# Editing an antibody Fv against flagellar FliJ

The target is the flagellar FliJ protein from Thermus.

Target sequence: MWRTTRDPDALRASFIALREAVRRKALALEARYERKRRPLERARQEFLQLLEHLRQQGAEGRYPASLLKPALMREELRLKHLEAELSRLEDNFRKQVALLWTRARAKAARTMARAGINLDLDELFPEGKE

Starting antibody, numbered sequentially along each chain: VH: EVQLQQSGAELVKPGASVKLSCTASGFKFYRGYAHWVKQRPEQGLEWIGRIWLYPRYDKYDPKFQGKATITADTSSNTAYLQLSSLTSEDTAVYYCARQRGLEYWGQGTTLTVSS VL: DIVLTQSQKFMSTSVGDRVSVTCKASQNVGDDLAWYQQKPGQSPKALIYSASLRLSGVPDRFTGSGSGTDFTLTISNVQSEDLAEYFCQQDVGLTFTFGGGTKLEIK

All structures and outcomes here are computed predictions, untested by experiment.

## 1. Heavy-chain arginine 50 to alanine

In the starting design, our first reference, heavy-chain Arg50 forms a salt bridge with target Glu30. Is the alanine variant worth pursuing for binding?

Prediction: No, it is expected to bind worse. No reliable pose emerges, so the new contacts are unknown, but losing the charge pair is a plausible cause. Arg50 stays.

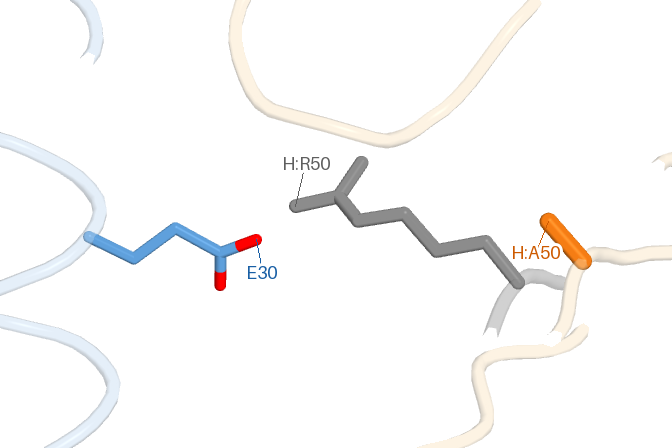
Heavy-chain arginine 50 (old side chain, gray) to alanine (new, orange), with target Glu30 (blue). These views use one predicted model apiece and draw its polar contacts as dashes; only those that persist from model to model count as bonds in the text.

## 2. Heavy-chain tyrosine 54 to arginine

Heavy-chain Tyr54 rests against target Glu130 and makes a backbone hydrogen bond with target Arg94. What's the likely effect of arginine here?

Prediction: Likely no real change. Arginine only grazes Arg94. Light-chain Leu55 gains contact with target Gln45, while light-chain Asp91 loses a backbone hydrogen bond to target Arg38. The reference stands.

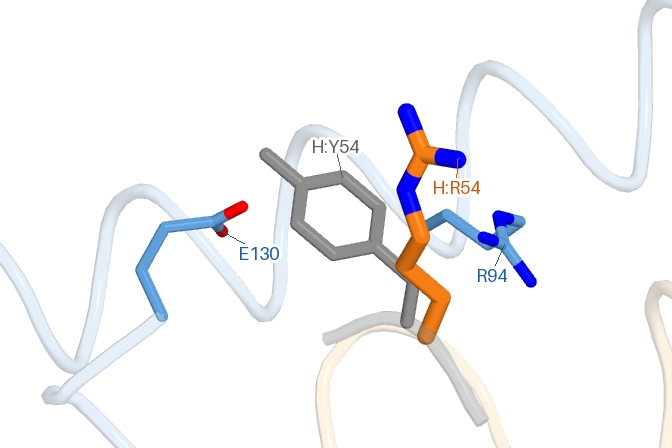
Heavy-chain tyrosine 54 to arginine, with target Arg94 and Glu130.

## 3. Heavy-chain tyrosine 57 to phenylalanine

Heavy-chain Tyr57 lies against target Ala26, Leu27 and Glu30. Does phenylalanine, which lacks the hydroxyl, reduce binding to the target?

Prediction: No, it increases predicted binding. The ring keeps those neighbors and adds target Phe93, suggesting that this largely nonpolar patch prefers a less polar partner. Backbone hydrogen bonds also appear from heavy-chain Gly32 to target Glu90 and from light-chain Gly57 to target Glu52. This design becomes the reference.

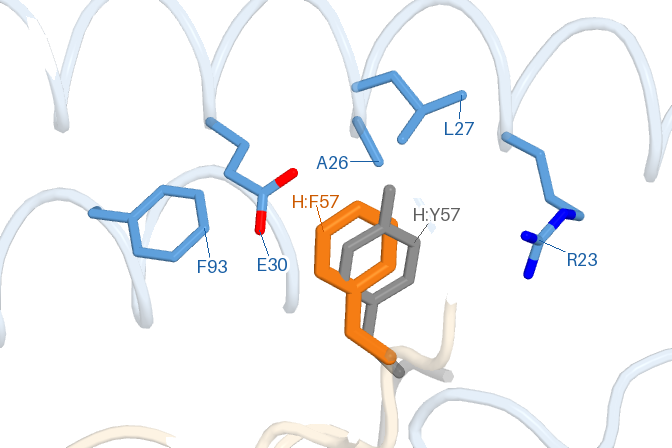
Heavy-chain tyrosine 57 to phenylalanine, with target Ala26, Leu27, Glu30 and Phe93.

## 4. Light-chain leucine 53 to tyrosine

Light-chain Leu53 touches target Gln45, Glu46 and Gln49. Is the tyrosine variant predicted to be the better binder here?

Prediction: No, predicted comparable. Tyrosine leans on target Arg42 instead, and light-chain Asp32 loses its packing against target Arg38. The larger side chain seems merely to trade contacts, and Leu53 stays.

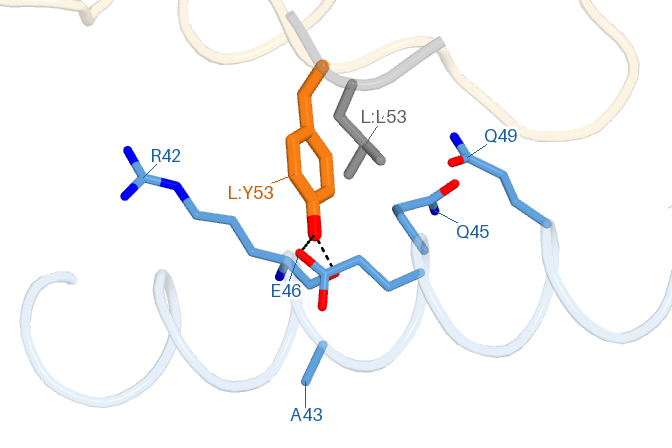
Light-chain leucine 53 to tyrosine, with target Arg42, Gln45, Glu46 and Gln49.

## 5. Heavy-chain tyrosine 54 to phenylalanine

In the current reference, heavy-chain Tyr54 sits against target Glu130. Is the phenylalanine variant worth pursuing for binding?

Prediction: Not for binding, which is modelled as essentially unchanged. Phenylalanine keeps that contact and adds a backbone hydrogen bond to target Arg94. The hydroxyl appears dispensable, but the edit is not kept.

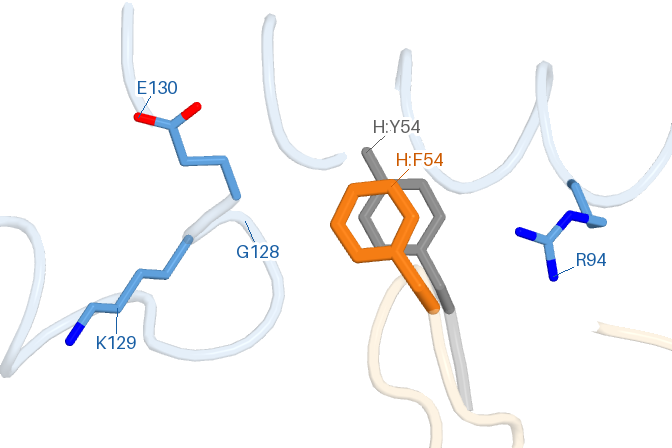
Heavy-chain tyrosine 54 to phenylalanine, with target Arg94 and Glu130.

## 6. Heavy-chain arginine 31 to proline

Heavy-chain Arg31 only brushes target Ser87, Glu90 and Arg94. What's the likely effect of proline here?

Prediction: Likely a loss in binding. Proline packs against Glu90, but neighboring heavy-chain Gly32 loses its backbone hydrogen bond to that residue. The rigid ring may hold the loop in a less suitable shape. Arg31 stays.

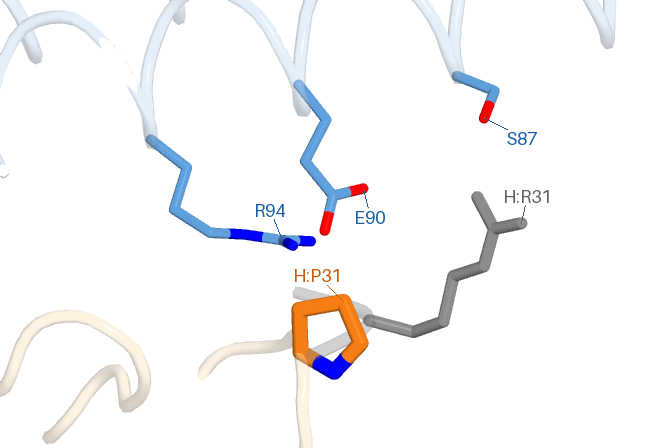
Heavy-chain arginine 31 to proline, with target Ser87, Glu90 and Arg94.

## 7. Heavy-chain arginine 100 to lysine

Heavy-chain Arg100 forms a salt bridge with target Glu90 but presses against target Arg37, which is also positive. Does lysine reduce binding to the target?

Prediction: No, computed binding holds. Lysine pairs with target Glu41 instead, still touches Arg37 and comes near target Arg44. One mix of attraction and repulsion apparently replaces another. The reference stands.

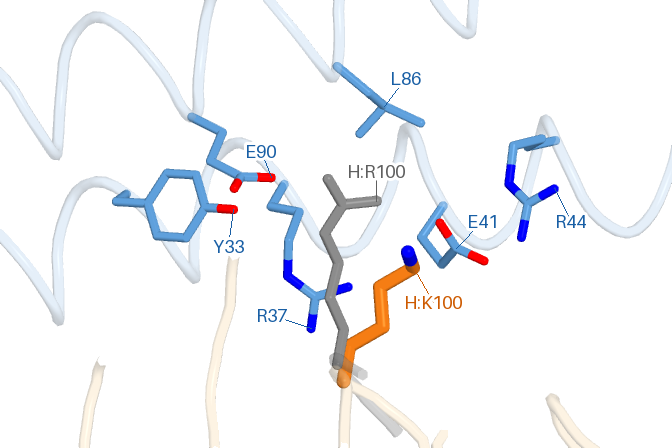
Heavy-chain arginine 100 to lysine, with target Arg37, Glu41, Arg44 and Glu90.

## 8. Heavy-chain tyrosine 30 to aspartate

Heavy-chain Tyr30 has only marginal contact with target Glu90 and Arg94. Is the aspartate variant predicted to be the better binder here?

Prediction: No, predicted comparable. Aspartate skims Arg94 without forming a salt bridge. Both backbone hydrogen bonds gained in design 3 disappear, and the contacts do not explain why this costs so little. Tyr30 stays.

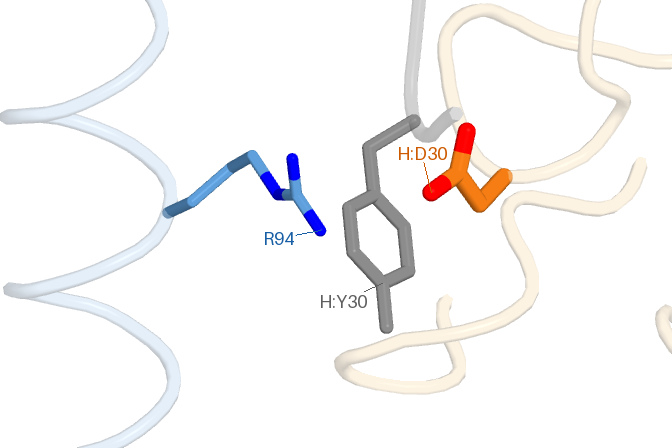
Heavy-chain tyrosine 30 to aspartate, with target Arg94.

## 9. Heavy-chain arginine 100 to asparagine

Heavy-chain Arg100 still pairs with target Glu90 while lying against target Arg37. Is the asparagine variant worth pursuing for binding?

Prediction: Yes, it is expected to bind better. Asparagine gives up the salt bridge, keeps touching Arg37 and hydrogen-bonds to target Tyr33. Heavy-chain Phe29 also settles against target Arg44, Glu83 and Leu86. Since lysine brings no gain, removing positive charge near the target's arginines probably helps, as may the shorter side chain. This design becomes the reference.

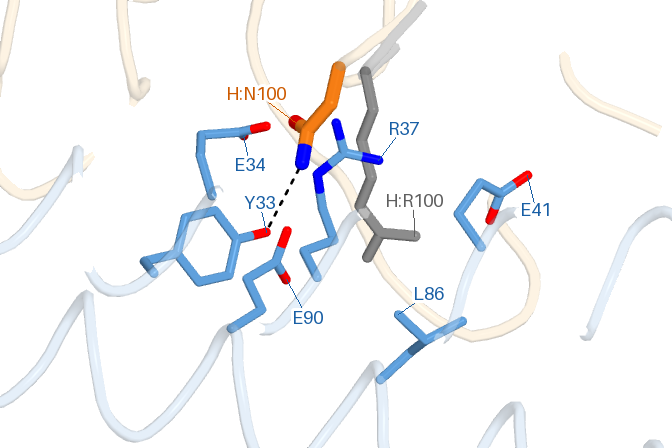
Heavy-chain arginine 100 to asparagine, with target Tyr33, Arg37 and Glu90.

## 10. Heavy-chain arginine 56 to tyrosine

Heavy-chain Arg56 rests on target Glu127. What's the likely effect of tyrosine here?

Prediction: Likely a large loss in binding. Tyrosine still touches Glu127, but heavy-chain Phe29 loses its backbone hydrogen bond to target Ser87, and heavy-chain Tyr30 and Arg31 lose contacts with target Glu90. The harm may be indirect, through a shift of that neighboring loop. Arg56 stays.

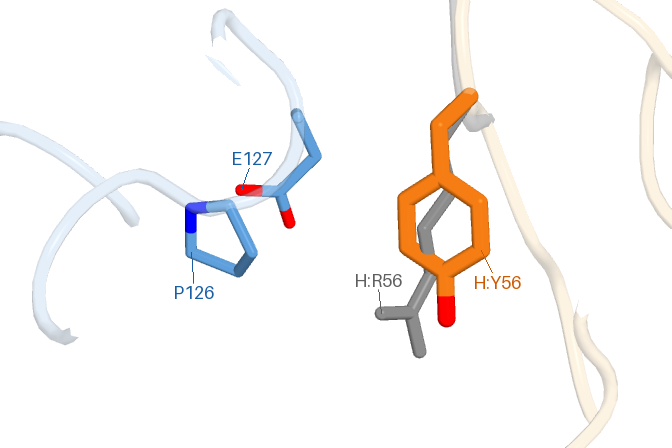
Heavy-chain arginine 56 to tyrosine, with target Pro126 and Glu127.

## 11. Light-chain leucine 55 to tyrosine

Light-chain Leu55 lies against target Gln45. Does tyrosine reduce binding to the target?

Prediction: No, modelled binding holds. Tyrosine keeps the contact, while light-chain Tyr49 replaces light-chain Leu53 against the same glutamine, apparently an even exchange. The reference stands.

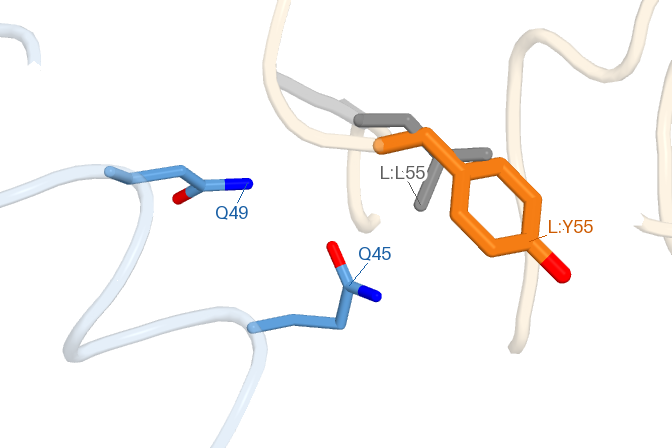
Light-chain leucine 55 to tyrosine, with target Gln45 and Gln49.

## 12. Heavy-chain glycine 32 to glutamate

Heavy-chain Gly32 makes a backbone hydrogen bond with target Glu90. Is the glutamate variant predicted to be the better binder here?

Prediction: No, predicted far worse. Glutamate finds no stable partner, and heavy-chain Phe29 loses its packing against target Arg44, Glu83 and Leu86. Added bulk and negative charge near Glu90 probably displace the loop. Gly32 stays.

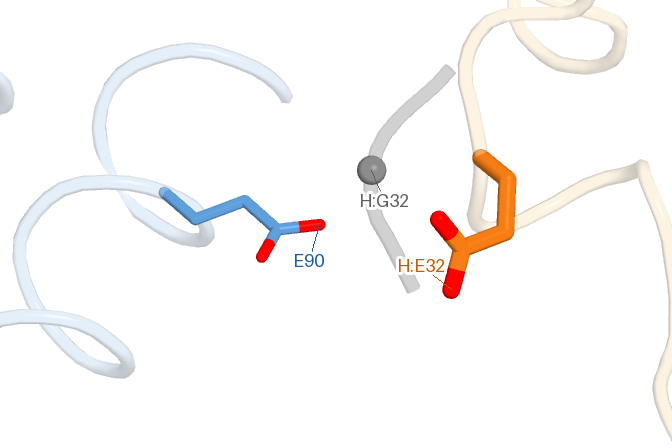
Heavy-chain glycine 32 to glutamate, with target Glu90.

## 13. Heavy-chain tyrosine 33 to arginine

Heavy-chain Tyr33 touches target Glu30 and hydrogen-bonds to it. Is the arginine variant worth pursuing for binding?

Prediction: Yes, it is expected to bind better. Arginine forms salt bridges with target Glu30 and Glu34, and heavy-chain Trp52 gains packing and a hydrogen bond with Glu30. These gains presumably outweigh the nearby positive charge of target Arg37 and the lost contact between heavy-chain Arg56 and target Glu127. This design becomes the reference.

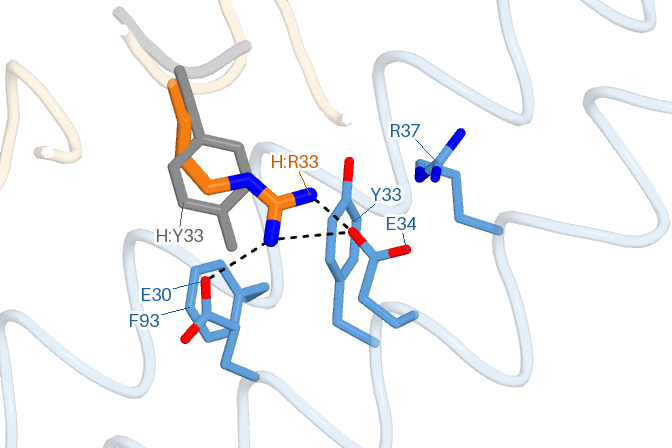
Heavy-chain tyrosine 33 to arginine, with target Glu30, Glu34 and Arg37.

## 14. Heavy-chain tryptophan 52 to tyrosine

Heavy-chain Trp52 nestles among target Glu30, Tyr33, Glu90 and Phe93, hydrogen-bonding to Glu30. What's the likely effect of tyrosine here?

Prediction: Likely no real change. The smaller ring keeps the hydrogen bond and the packing against Glu30 and Phe93, which may be the contacts that matter most. Trp52 stays.

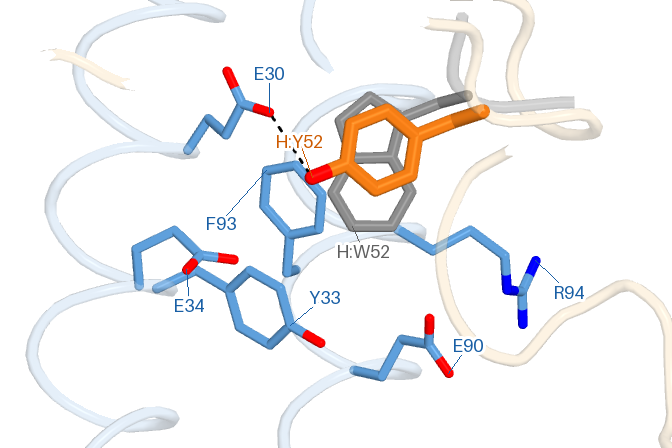
Heavy-chain tryptophan 52 to tyrosine, with target Glu30, Tyr33, Glu90 and Phe93.

## What this target wants from a binder

Design 13 is the best overall and is predicted to bind far better than the start. It carries three heavy-chain edits: tyrosine 57 to phenylalanine, arginine 100 to asparagine and tyrosine 33 to arginine.

Final sequence: VH: EVQLQQSGAELVKPGASVKLSCTASGFKFYRGRAHWVKQRPEQGLEWIGRIWLYPRFDKYDPKFQGKATITADTSSNTAYLQLSSLTSEDTAVYYCARQNGLEYWGQGTTLTVSS VL: DIVLTQSQKFMSTSVGDRVSVTCKASQNVGDDLAWYQQKPGQSPKALIYSASLRLSGVPDRFTGSGSGTDFTLTISNVQSEDLAEYFCQQDVGLTFTFGGGTKLEIK

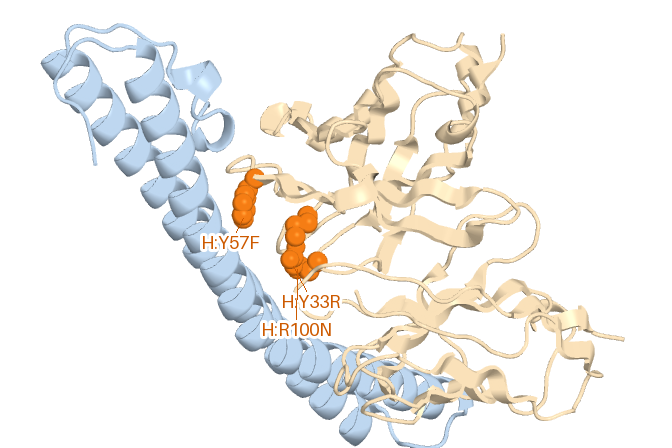
The final complex, with the target pale blue, the binder pale orange and the changed side chains as orange spheres.

On the heavy chain, the predictions favor arginines at 33 and 50 facing the target's acidic Glu30 and Glu34 patch, and a nonpolar ring at 57 against target Ala26 and Leu27. They also favor a short, neutral, polar side chain at 100 beside target Tyr33 and Arg37. Either tryptophan or tyrosine serves at 52.

In the modelled light chain, Asp31, Asp32 and Asp91 pair with target Arg38 or Arg42, though no edit tests them. The substitutions tried at light-chain 53 and 55 and heavy-chain 30 and 54 make little predicted difference.

The predictions favor preserving the fit of heavy-chain residues 29 to 32 along the target helix bearing Ser87 and Glu90. The heavy-chain edits they argue against are proline at 31, alanine at 50 and, most strongly, glutamate at 32 and tyrosine at 56.